Student: How can a small helical binder grip a site that mixes greasy side chains with histidines and charged groups? The target is peptidyl-prolyl cis-trans isomerase C from Gammaproteobacteria.

Target sequence: MEIRHILLHTPLLVEPIIKNLEEGADFAQLAQEHSACPSAKDGGKLGNMSEQDFPAEIKEALESAPLGTVVGPIETHHGIHILRKDNRS

Starting 69-residue minibinder: SRMRELKYTAERMADLLKERLGGMFPFTADQMFILFDIMLEVEEKLEEGKSLDEIAEESVNELIELMNQ

Predicted starting complex, target first:
Amino acid sequence: MEIRHILLHTPLLVEPIIKNLEEGADFAQLAQEHSACPSAKDGGKLGNMSEQDFPAEIKEALESAPLGTVVGPIETHHGIHILRKDNRS
Amino acid sequence: SRMRELKYTAERMADLLKERLGGMFPFTADQMFILFDIMLEVEEKLEEGKSLDEIAEESVNELIELMNQ
Repeated sequence: MEIRHILLHTPLLVEPIIKNLEEGADFAQLAQEHSACPSAKDGGKLGNMSEQDFPAEIKEALESAPLGTVVGPIETHHGIHILRKDNRS
Repeated sequence: SRMRELKYTAERMADLLKERLGGMFPFTADQMFILFDIMLEVEEKLEEGKSLDEIAEESVNELIELMNQ
């Protein structure tokens, strides 16, 4: 299992991204196009992180979400986080 | 625009991280959250008018320095 992530520094992108994901858009491609994090270059992959590694609000949301389910938007002082647990490719 | 500049800077940082550290795969969660904080600092540096390549270099160097503490 791996975690993909989109970091947004503006709320204006949240609704369009969520809508695209609901319509079946590729999460990795949306991360490449919109994420403010260098992980965007790798489709938002956060490497060796698991649910337990995240702050409580994100951790709880990830723990309750099925694989392939979009988690968020969740706001922290870093910005707005959109995540998904994926099967290992 | 600032969003384009932020994206370019993040992509340059990703390239530098790959060249110098082999990518982000070995990052701990604490190191990832340091990186998220550094991206806020990148926004501030963009307002200061530094070149995008200079900002990317400084930000990666800061990240590496903090990872070694």

Tutor: All structures and binding effects here come from computation, not measurement. Each variant is compared with the template, the best design so far.

Student: Binder Leu35, in helix 2, rests against target Pro38. Does L35M help or harm predicted binding?

Tutor: It harms it. Methionine keeps that contact and adds target Cys37, so leucine's branched shape may simply fit better.

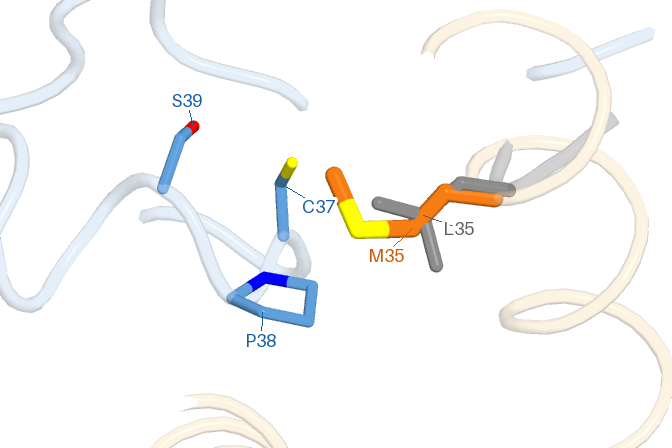
L35M beside target Cys37 and Pro38, with the old side chain gray, the new orange and target residues blue. These views use one predicted model apiece and draw its polar contacts as dashes; the text counts only contacts that most of the models share.

Student: Binder Ala10, in helix 1, also touches target Pro38. Is A10V a gain, loss or wash?

Tutor: A predicted gain, and it joins the template. Valine reaches target Ala36 too, probably filling spare room, while binder Lys7 gains a salt bridge to target Glu33.

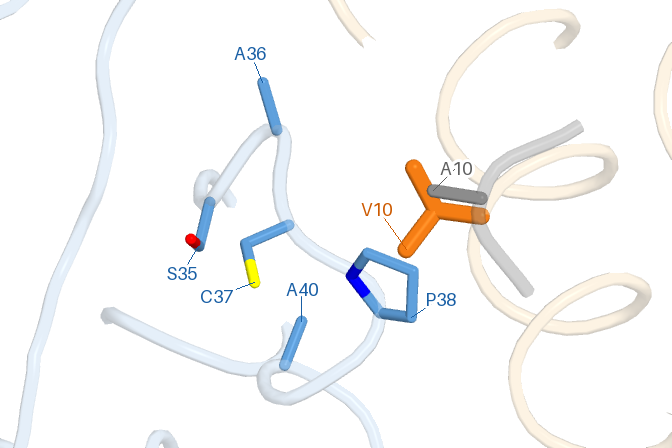
A10V beside target Ala36 and Pro38.

Student: Phe25, in the binder's loop, meets target Pro38 and Ser39. Does F25D enhance binding?

Tutor: Yes, predicted binding is enhanced, and the mutation is kept. Asp25 makes a backbone hydrogen bond with target Asn48, suggesting that a polar residue suits this loop position.

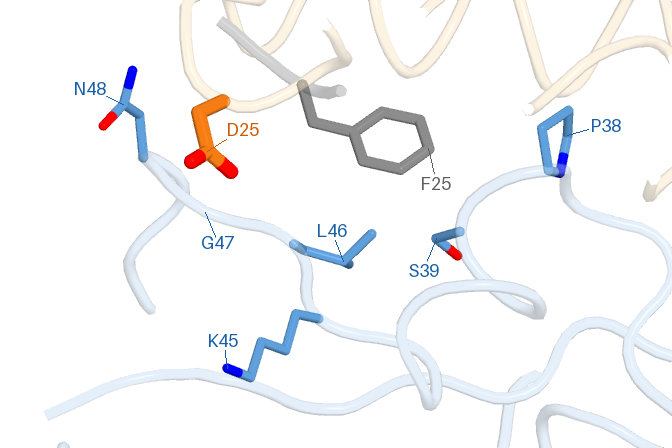
F25D with target Pro38, Ser39 and Asn48.

Student: Binder Ala14, in helix 1, lies against target Pro38 and Lys41. Would A14E be a step backward?

Tutor: Yes, computed binding worsens sharply, and no reliable binding arrangement emerges. Glutamate probably cannot fit there, despite the nearby positive charge.

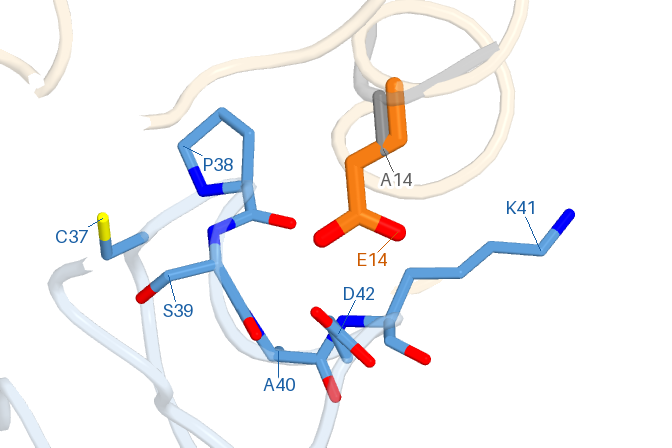
A14E laid onto the earlier design's pose, near target Pro38 and Lys41.

Student: Binder Asp25 has that backbone bond to target Asn48. Does D25V lose or gain affinity?

Tutor: It loses much predicted affinity. Valine only grazes target Gly47, and both the bond and binder Lys7's salt bridge disappear. Again, a hydrophobic residue seems less suitable here.

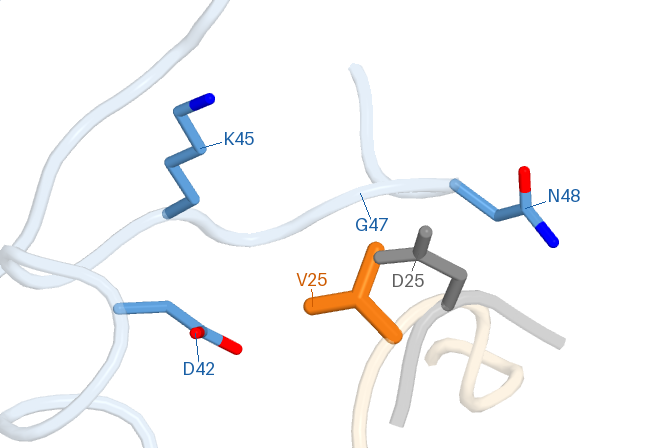
D25V near target Gly47 and Asn48.

Student: Binder Phe33, in helix 2, contacts target Met49, Phe54, Pro55 and His78. Would F33K mature affinity?

Tutor: No, it severely erodes predicted affinity, leaving the binder's placement uncertain. Burying a charge in this largely nonpolar patch is the likely cost.

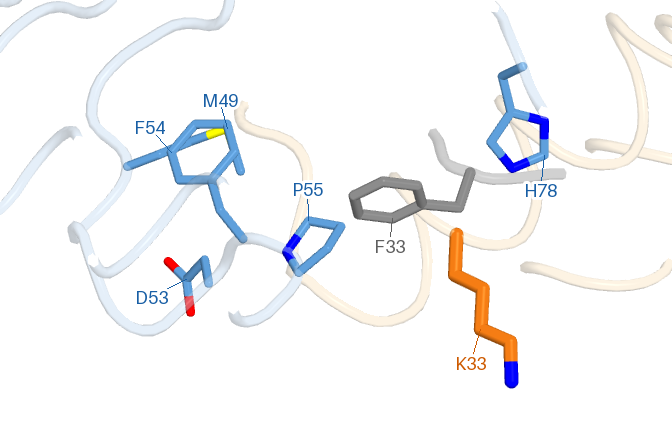
F33K with target Met49, Phe54, Pro55 and His78.

Student: Pro26, in the binder's loop, just brushes target Asn48. Does P26G help or harm?

Tutor: It helps predicted binding and enters the template. Glycine makes the same faint contact, so contacts don't explain the gain; perhaps the loop settles more easily.

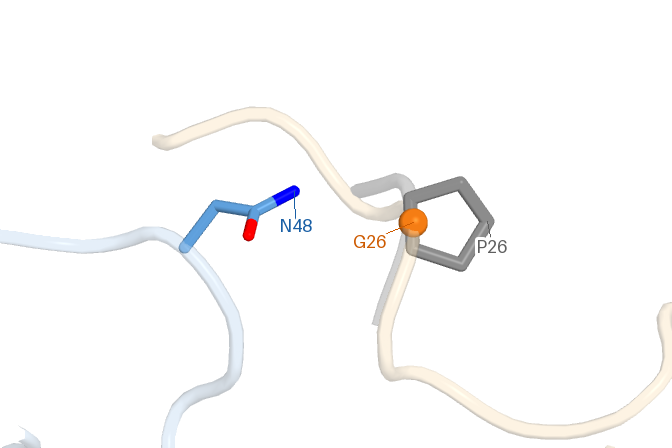
P26G beside target Asn48.

Student: Binder Met39, in helix 2, sits against target Ala36 and Pro38. M39E: gain, loss or wash?

Tutor: A large predicted loss. Glutamate still touches Ala36 and hydrogen-bonds to target His9, but leaves Pro38. The bond probably cannot repay lost packing and a partly buried charge.

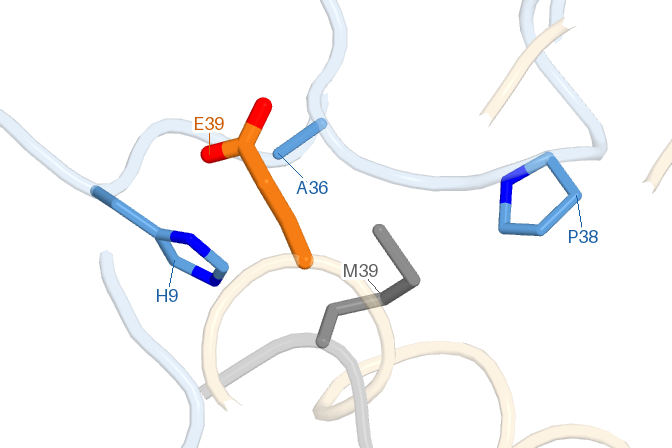
M39E with target His9, Ala36 and Pro38.

Student: Binder Glu43, in helix 2, leans on target His9 and hydrogen-bonds to it. Does E43S enhance binding?

Tutor: No, predicted binding is essentially unaltered, so Glu43 stays. Serine keeps a hydrogen bond to His9, which may matter more than length or charge.

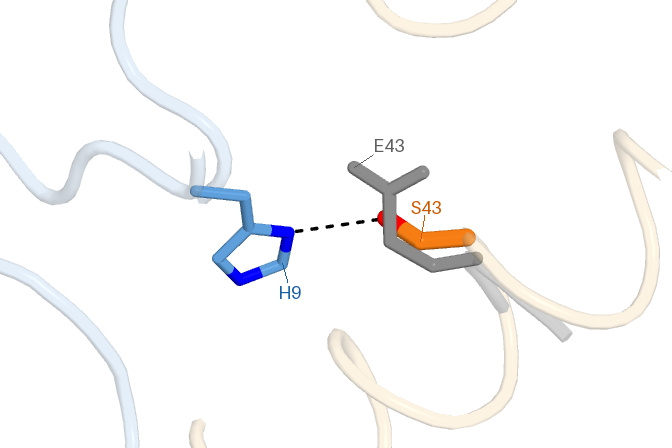
E43S beside target His9.

Student: Binder Ala29, in helix 2, touches target Met49 and Asp53. Would A29L be a step backward?

Tutor: Yes, modelled binding worsens. Leucine trades Asp53 for target Phe54, while binder Phe33 loses its contact with Met49, suggesting that the added bulk crowds a neighbor.

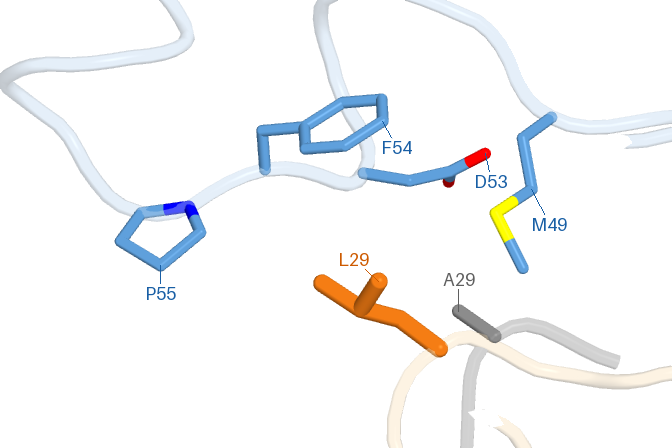
A29L among target Met49, Asp53 and Phe54.

Student: Back to binder Phe33, against target Met49, Phe54, Pro55 and His78. Does F33M lose or gain affinity?

Tutor: Neither, by prediction, and Phe33 stays. Methionine retains only Pro55 from that set. Given lysine's result, nonpolar character seems more important than the ring.

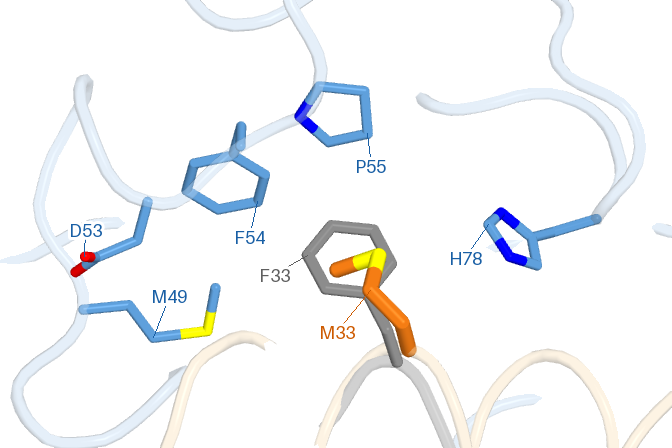
F33M with target Met49, Phe54, Pro55 and His78.

Student: Binder Glu11, in helix 1, skims target Gln32 and Lys41. Would E11A mature affinity?

Tutor: No, predicted affinity stays flat, and the template stands. Alanine makes no lasting target contact, so those glancing touches probably contribute little.

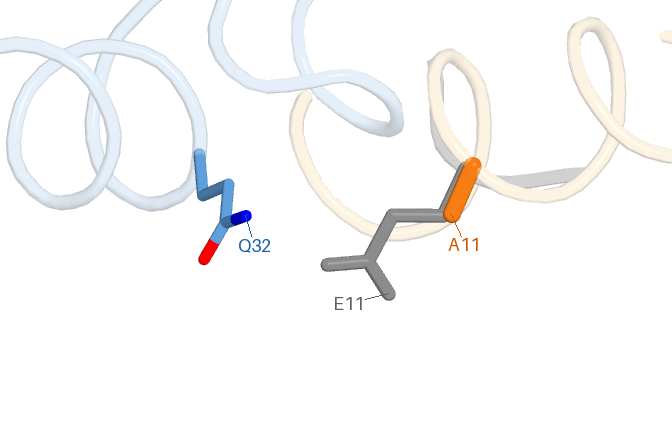
E11A near target Gln32.

Student: Binder Arg12, in helix 1, has no stable contact with the target. Does R12K help or harm?

Tutor: Neither, really, in the predictions, so Arg12 remains. Lysine keeps the charge and likewise stays off the interface.

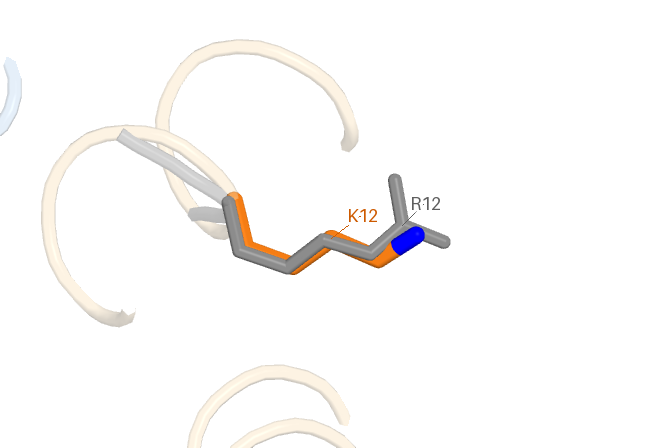
R12K, with no target residue close enough to draw.

Student: Binder Asp37, in helix 2, hydrogen-bonds to target His77. Is D37S a gain, loss or wash?

Tutor: A computed wash, and it isn't kept. Serine bonds to target His78 instead, apparently an even trade.

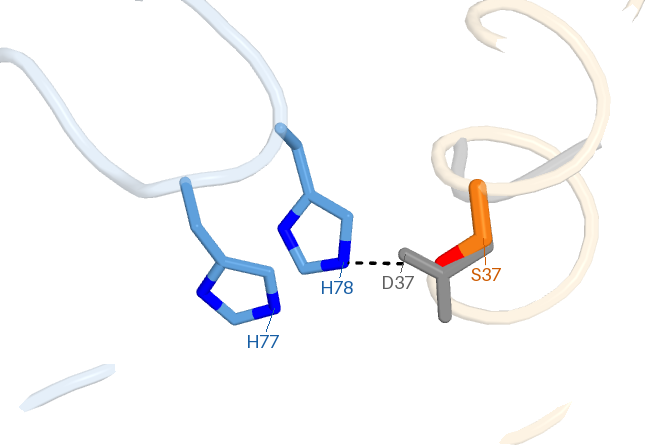
D37S beside target His77 and His78.

Student: Binder Met39 still lies against target Ala36 and Pro38. Does M39F enhance binding?

Tutor: No, predicted binding is greatly diminished, with no dependable pose. The rigid ring is probably too bulky. Together with glutamate's result, this suggests a need for both nonpolar chemistry and a slim shape.

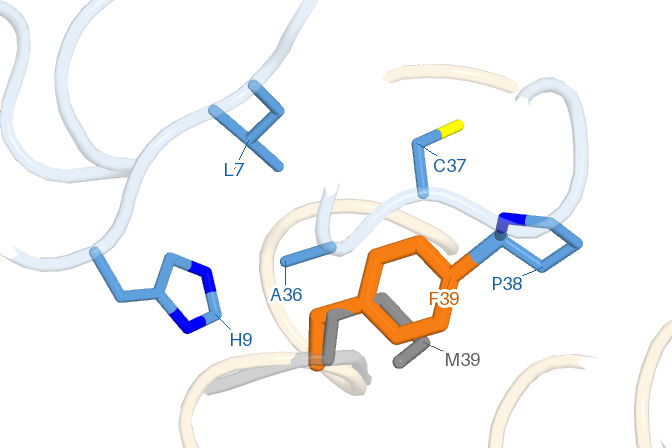
M39F with target His9, Ala36 and Pro38.

Student: Binder Met13, in helix 1, contacts target Pro38. Would M13F be a step backward?

Tutor: Yes, expected binding worsens. Phenylalanine still meets Pro38, but binder Met39 loses target Ala36, perhaps because the ring disturbs nearby packing.

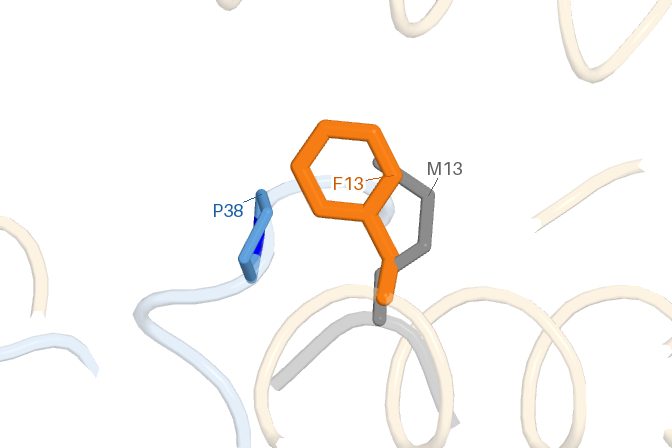
M13F beside target Pro38.

Student: Which design comes out best overall?

Tutor: The template carrying A10V, F25D and P26G. It is predicted to bind far better than the start, with a confidently modelled interface.

Final sequence: SRMRELKYTVERMADLLKERLGGMDGFTADQMFILFDIMLEVEEKLEEGKSLDEIAEESVNELIELMNQ

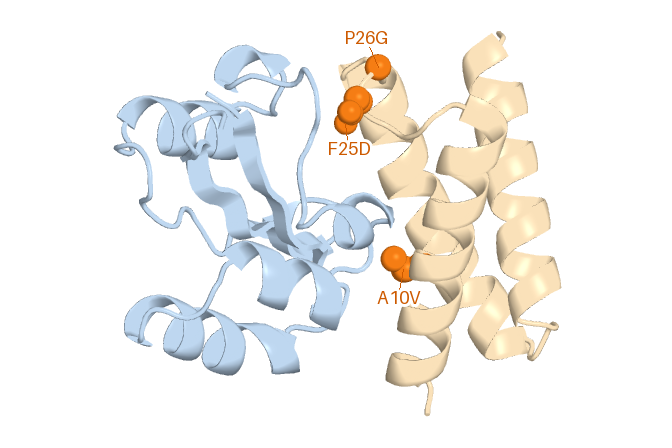
The whole final complex, with the target pale blue, the binder pale orange and side chains that differ from the start as orange spheres.

Student: What does this target want from a binder?

Tutor: The predictions favor a snug nonpolar cluster around target Ala36 and Pro38, including valine at binder position 10, alanine at 14, leucine at 35 and flexible methionines at 13 and 39. The patch around target Met49 and Pro55 favors small Ala29 on the binder, with phenylalanine or methionine at 33. The binder's loop does best with Asp25 and Gly26, even though Asp25 lies near the like-charged target Asp42.

Binder positions 37 and 43 can hydrogen-bond to target histidines with either their acids or serine, while 11 and 12 tolerate the mutations tried. Binder Phe36 nestles among target histidines and binder Asp15 forms a salt bridge with target Lys41, but no variant tests either.

The predictions argue against charges at binder positions 14, 33 and 39, aromatic rings at 13 and 39, extra bulk at 29 and hydrophobic residues at 25.